Client: The target is dephospho-CoA kinase from an unclassified Candidatus Melainabacteria. Its largely helical site mixes greasy side chains with charges and amides. How does a nanobody cover the former while satisfying the latter?

Target: MKNILASDSPYLIGITGGFGTGKSLAGKILEGAGITVIDTDEIVKNILETKNNITLTIQNEFGAGIIINKPGEYINRKALAKIIFNDDLKRKKLESILHPEVNKVLDYFILQNKDKSIIAVLVPLLFECHLESFYNEIWCVTCKSEIQLERLLKKGFTPDEIKLRINSQLPIKEKTKKSNFVIDNSDTIDETKKQVLSRLTELVQSNHNPRLSGDK

Starting nanobody: QVQLQESGGGLVQAGGSLRLSCAASGTISKDDVMGWYRQAPGKERELVAGIFSGGITLYADSVKGRFTISRDNAKNTVYLQMNSLKPEDTAVYYCAVIVLNSRYNKEHQIYWGQGTQVTVSS

Co-folded model of the target and the binder:
Amino acid sequence: MKNILASDSPYLIGITGGFGTGKSLAGKILEGAGITVIDTDEIVKNILETKNNITLTIQNEFGAGIIINKPGEYINRKALAKIIFNDDLKRKKLESILHPEVNKVLDYFILQNKDKSIIAVLVPLLFECHLESFYNEIWCVTCKSEIQLERLLKKGFTPDEIKLRINSQLPIKEKTKKSNFVIDNSDTIDETKKQVLSRLTELVQSNHNPRLSGDK
Amino acid sequence: QVQLQESGGGLVQAGGSLRLSCAASGTISKDDVMGWYRQAPGKERELVAGIFSGGITLYADSVKGRFTISRDNAKNTVYLQMNSLKPEDTAVYYCAVIVLNSRYNKEHQIYWGQGTQVTVSS
């Protein structure tokens, strides 16, 4: 069977935000509305679950102490996170190993869903990795600083871990300025849902472009 | 031109096992993913399992834990070990080789095999 060249592609929404601002909630709301959502953090998790050339490269770089050797769980992600959180050079090295592979898996998932009108992708480091041009539009999930802190503490992060993680990323205000749409996740789930669904409705109504269809 | 030949299909009782293989021949500039898809009568073709050139594997939820994909790069061959087969696994199984080009503003290339029938009786 010969390869079939596509004449259009899905509308890609990149969804970013700050550490602990609630990107996953936006993704769940979109899934509930029938939108295909790809979570790049889940891609990383899947890469790290098995022995493969990428995890062997990571093992060679960071030592055997990060191997957990259990079915379905090859790299100890908590151990790896501890190593990189206090060492910018090691964090950047890990990112350089993972990002090309995450992009490859993401490209594959987008291909598998090429018949969808809209695909949303959760990309925490969208701006830090200069990925803007890959997406048709970018959403930023925000929340008030006190809400962000409260939620992260409840998840078990220490104040020092929260400070380091937030300071390692672009400030949320810079992300909102660079984004096409901003979601405020400070209030109830219902208020967040209204914002997400309102924007989705606008896109569906404005995105009736024959050049984006696959009928040519 | 790339040609893909599947083998290993057939009739098996529920709970049984089959191993599919797919040999790729011809010239491929690169192969980013080799995979298995299936199509049951009256249904759309769906992904079963994929394996990247670096060894990363992906599985449909319906087969996770039961099917194992592997590849032998020296033989240009991909395998699907199918265990604990169920009647709902009945389908034509297709091998695919995929070249990912979206990062280069180029269309992806997908090469399909002819398919092999898997039938799981109750």

Consultant: Each mutation tests that balance against the current lead, the best design so far. All structures and binding effects here are computed, not measured. Nanobody numbering is sequential along the chain.

Client: The binder's I56, in CDR2, packs against target I47, I54 and V105. What does I56W do to complex formation?

Consultant: It is predicted to be strongly disfavoured. Tryptophan keeps target I47 and V105 and hydrogen-bonds to the N46 backbone, but loses I54. The indole is probably too bulky here.

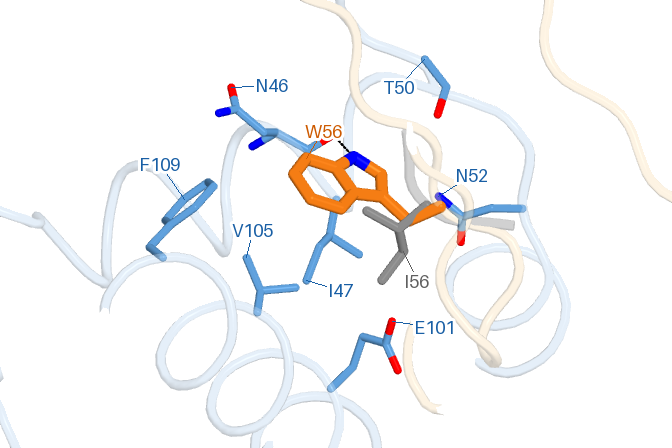
I56W near target N46, I47 and V105, with the old side chain gray, the new orange and target residues blue. Only one of the repeated predictions is pictured each time, with dashes for its possible hydrogen bonds; only those that persist from model to model count as bonds in the text.

Client: In CDR3, L100 rests on target K104, D107 and Y108. Is binding worse or better with L100Y?

Consultant: Predicted to be worse. Tyrosine keeps target D107 and hydrogen-bonds to the Y108 backbone, but no longer packs on K104 or Y108. A compact aliphatic group seems to fit better.

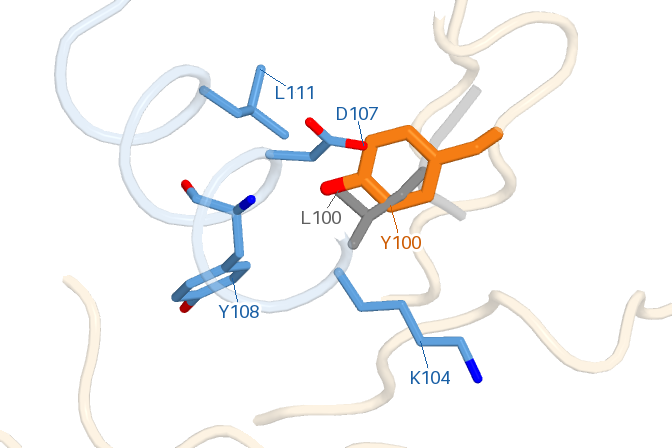
L100Y beside target K104, D107 and Y108.

Client: The binder's R103, in CDR3, hydrogen-bonds to target N103, salt-bridges to D107 and touches F134. Gain, loss or no change from R103K?

Consultant: A predicted loss. Lysine holds no stable contact. Charge alone apparently cannot replace arginine's reach and multiple hydrogen-bond donors.

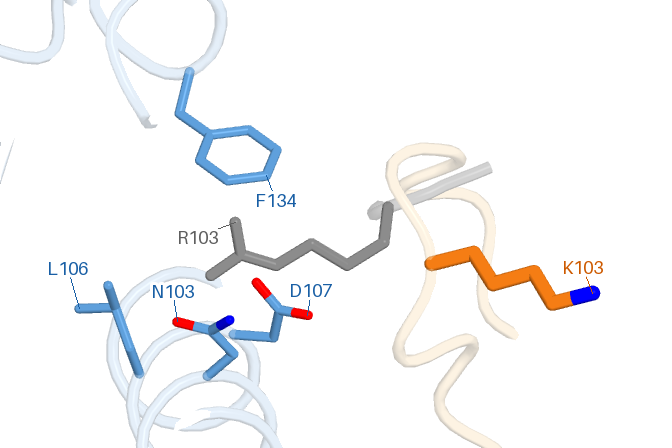
R103K with target N103, D107 and F134.

Client: CDR2's F52 lies against target K104, V105 and Y108. Does F52W help, hurt or do nothing?

Consultant: It hurts badly in the prediction, and no reliable pose emerges. The larger ring may not fit between those residues.

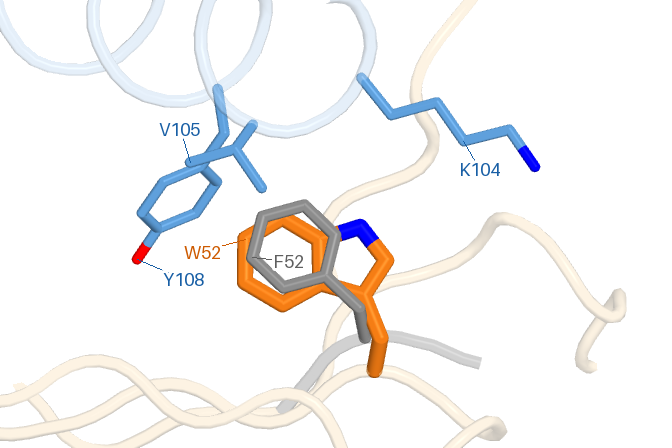
F52W among target K104, V105 and Y108.

Client: CDR2's G54 makes a backbone-to-backbone hydrogen bond with target N53. What is predicted for G54S?

Consultant: Complex formation is favoured, and this becomes the lead. Serine keeps that bond and adds one to target E101, the likely benefit. Binder I56 also trades target I54 and V105 for N52.

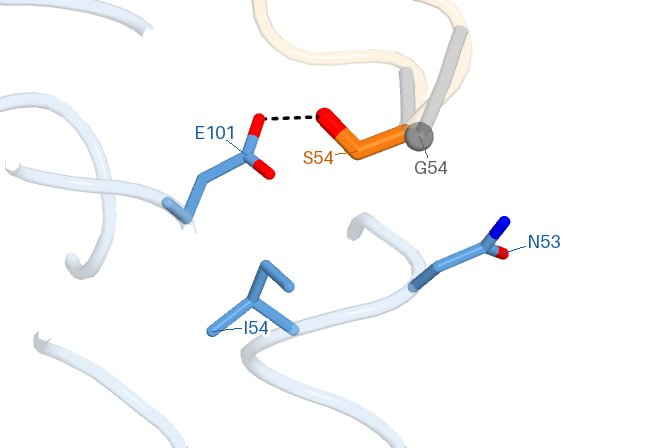
G54S beside target N53, I54 and E101.

Client: The binder's H108, in CDR3, touches target L5 and L111. Worse or better with H108I?

Consultant: Much worse, as modelled. Isoleucine retains only target L111. A flat ring may suit this spot better than a branched chain.

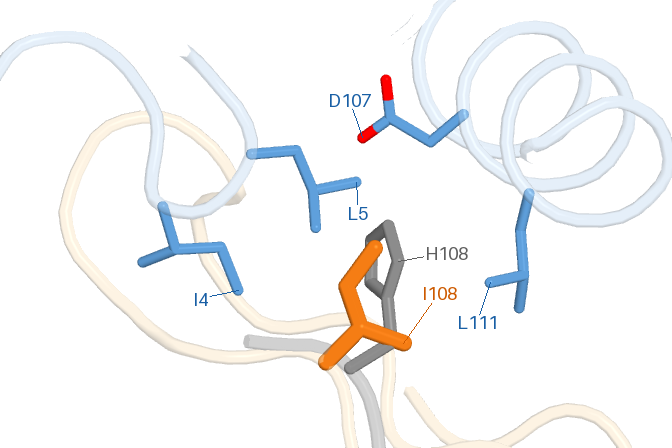
H108I with target L5 and L111.

Client: Binder I56 now meets target I47, N52 and E101. Gain or loss from I56V?

Consultant: A predicted gain, so valine is carried forward. It touches the same residues, so the contacts do not explain the improvement; the smaller chain may simply sit more comfortably.

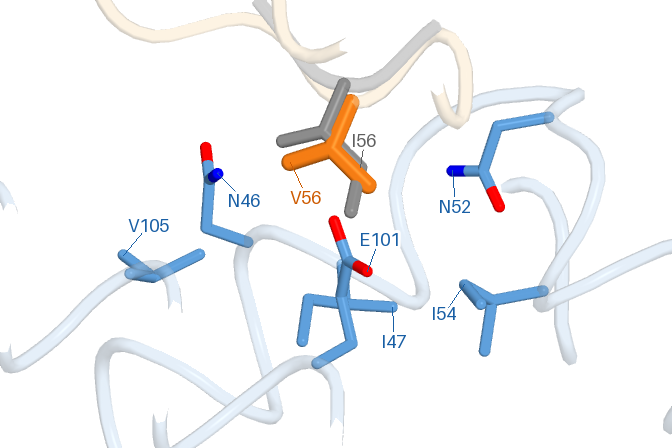
I56V near target I47, N52 and E101.

Client: The binder's Y104, in CDR3, grazes target S133 and F134. How would you rate Y104F?

Consultant: Predicted neutral, so the lead stays. Phenylalanine packs more closely on both, but this edge seems to contribute little.

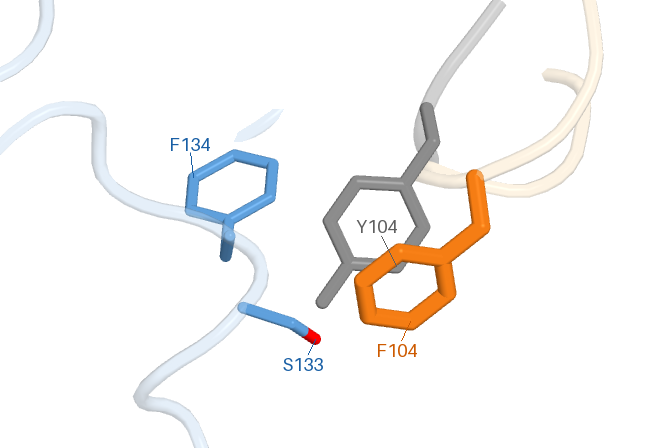
Y104F beside target S133 and F134.

Client: CDR3's K106 just brushes target S7. How does K106R affect complex formation?

Consultant: It is predicted to be essentially unaffected. Arginine reaches target L12, while the salt bridge to target K104 passes from binder D32 to D31, with no net benefit.

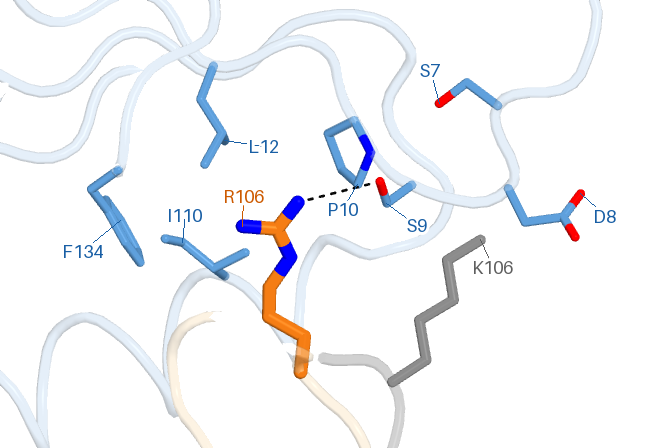
K106R near target S7 and L12.

Client: CDR1's V33 touches target Y108; F52 touches K104, V105 and Y108; V56 touches I47, N52 and E101. Worse or better with V33L, F52M and V56A together?

Consultant: Far worse, by prediction. Leucine keeps target Y108, methionine loses it, and alanine loses I47 and scarcely reaches the others. Binder T57 also loses its backbone hydrogen bond to target N46. Thinner packing is plausible, but no single mutation can be blamed.

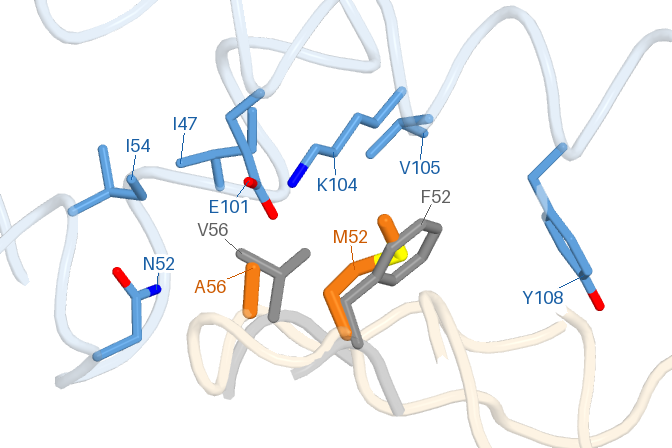
F52M and V56A with target I47, N52, E101, K104, V105 and Y108.

Client: CDR2's L58 packs on target V105, Y108 and F109. In CDR3, I98 touches target Y108, and N105 has no lasting contact. Gain or loss from L58I, I98T and N105G?

Consultant: A predicted gain, and all three enter the lead. Isoleucine keeps target Y108 and F109, threonine keeps Y108, and glycine makes no steady contact. Framework L47 adds target Q112, while binder D32 loses its bridge to K104. The contacts give no clear reason, and the credit cannot be divided.

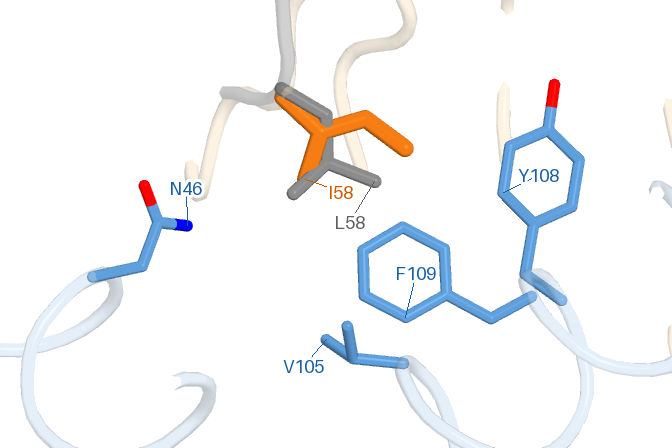
L58I against target V105, Y108 and F109.

Client: In this lead, binder Y104 has no stable contact. Does Y104F help or hurt here?

Consultant: Neither, as computed. Phenylalanine touches target S133, but the hydroxyl again seems dispensable. The lead is unchanged.

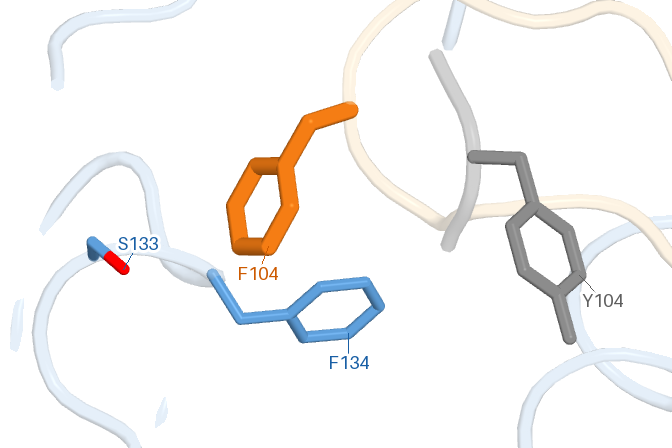
Y104F near target S133 and F134, with the old binder laid onto the new pose.

Client: Binder F52 still sits on target K104, V105 and Y108. What is predicted for F52R?

Consultant: Complex formation is strongly disfavoured, with no trustworthy pose. Arginine would presumably put positive charge on a greasy patch beside target K104. With tryptophan also faring badly, both size and chemistry seem to matter.

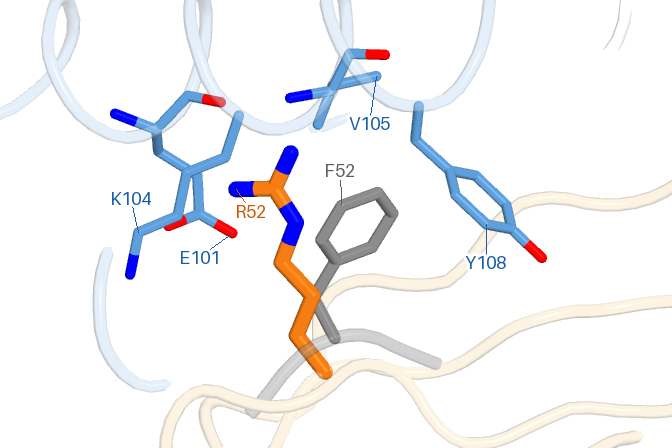
F52R near target K104, V105 and Y108, with the variant laid onto the earlier design's pose.

Client: Binder H108 now touches only target L111. Worse or better with H108Y?

Consultant: About the same in the prediction, so histidine stays. Tyrosine keeps target L111 and adds K114, though binder I110 loses L111. Set against isoleucine, this supports a preference for a ring.

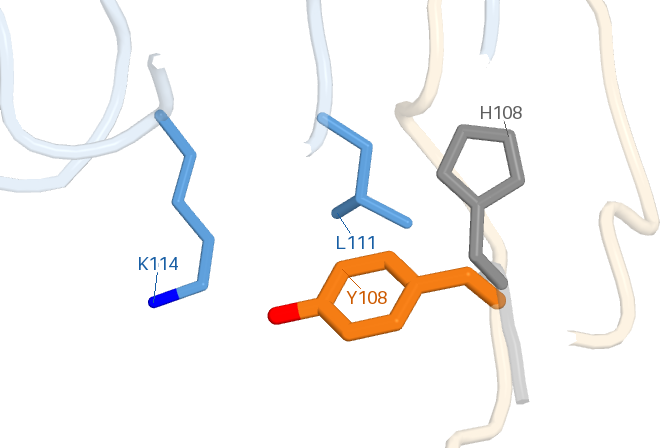
H108Y beside target L111 and K114.

Client: Binder L100 packs on target K104, D107 and Y108. Gain or loss from L100I?

Consultant: No real change is predicted. Isoleucine keeps target D107 and Y108 and exchanges K104 for L111. Unlike tyrosine, it preserves the packing on Y108, which may be why it is tolerated.

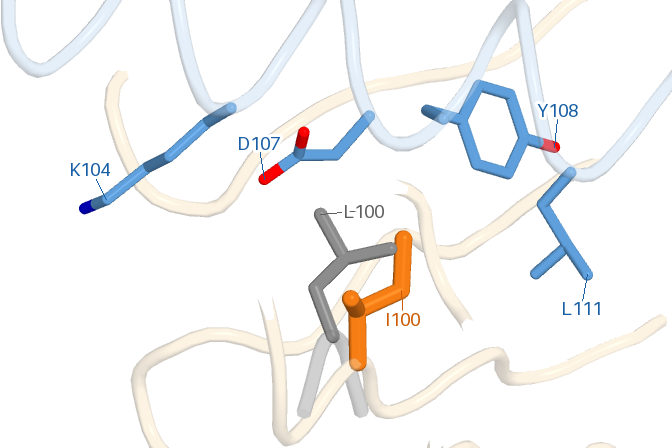
L100I with target K104, D107, Y108 and L111.

Client: CDR3's S102 now only skims target D107. How does S102N rate?

Consultant: Neutral, as modelled. Asparagine makes no lasting contact, suggesting that the serine's touch is worth little.

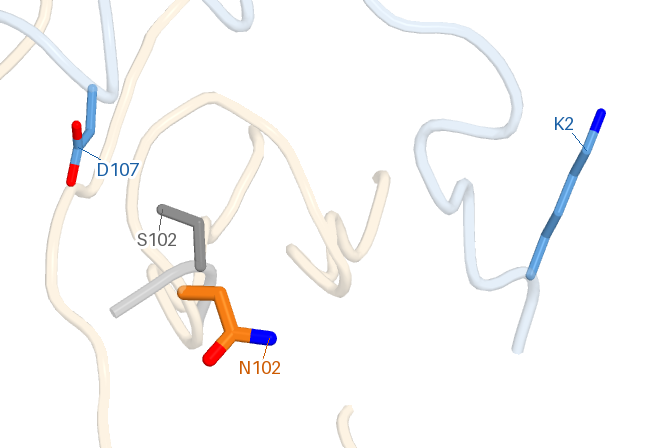
S102N near target D107.

Client: The binder's S53, in CDR2, lightly touches target N53 and K104. How does S53Y affect complex formation?

Consultant: It is predicted to stay much the same, and the lead stands. Tyrosine only grazes target N53, so its ring apparently finds little to grip.

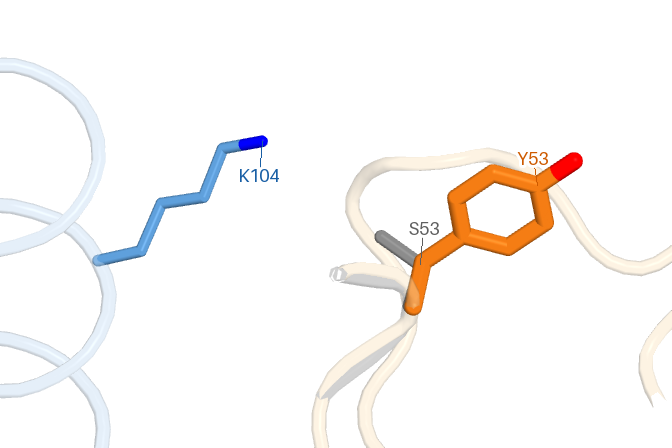
S53Y near target K104.

Client: Binder S54 hydrogen-bonds to target N53 and E101 and touches I54. Binder I58 covers target Y108 and F109, and binder R103 holds target N103 and D107. Worse or better with S54R, I58S and R103A?

Consultant: Predicted to be far worse. The new arginine keeps target N53 and I54 but loses E101, serine loses Y108, and alanine gives up the N103 hydrogen bond and D107 salt bridge. Any of these losses could contribute.

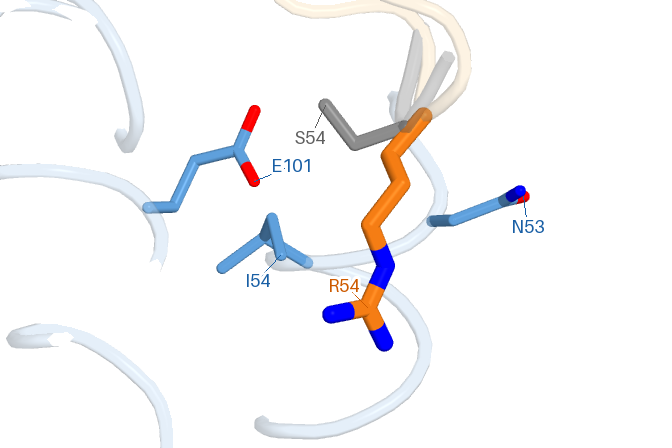
S54R beside target N53, I54 and E101.

Client: Which design is best overall?

Consultant: The one carrying G54S, I56V, L58I, I98T and N105G. It is predicted to bind far better than the start, with a confidently modelled interface.

Final nanobody: QVQLQESGGGLVQAGGSLRLSCAASGTISKDDVMGWYRQAPGKERELVAGIFSSGVTIYADSVKGRFTISRDNAKNTVYLQMNSLKPEDTAVYYCAVTVLNSRYGKEHQIYWGQGTQVTVSS

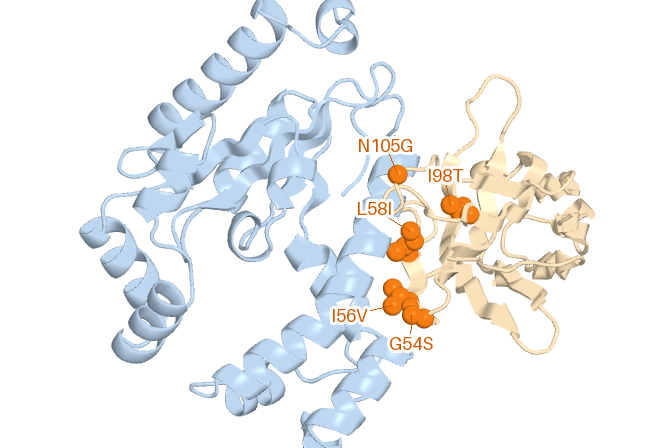
The final complex, with the target pale blue, the binder pale orange and side chains that differ from the start as orange spheres.

Client: What does this target want from a binder?

Consultant: The predictions favour close packing around target Y108, supplied by binder V33, L47, F52, I58, T98 and L100, with framework Y37 hydrogen-bonding to target Y108 and Q112. In the binder, they favour phenylalanine at 52, leucine or isoleucine at 100, valine at 56, and histidine or tyrosine at 108 against target L111. The favoured polar anchors are serine at 54 for target E101 and arginine at 103 for target N103 and D107.

They disfavour tryptophan at 52 or 56, arginine at 52, tyrosine at 100, lysine at 103 and isoleucine at 108. The mutations tried at binder positions 53, 102, 104 and 106 make little predicted difference, so a snug centre appears to matter more than extra contacts at the rim.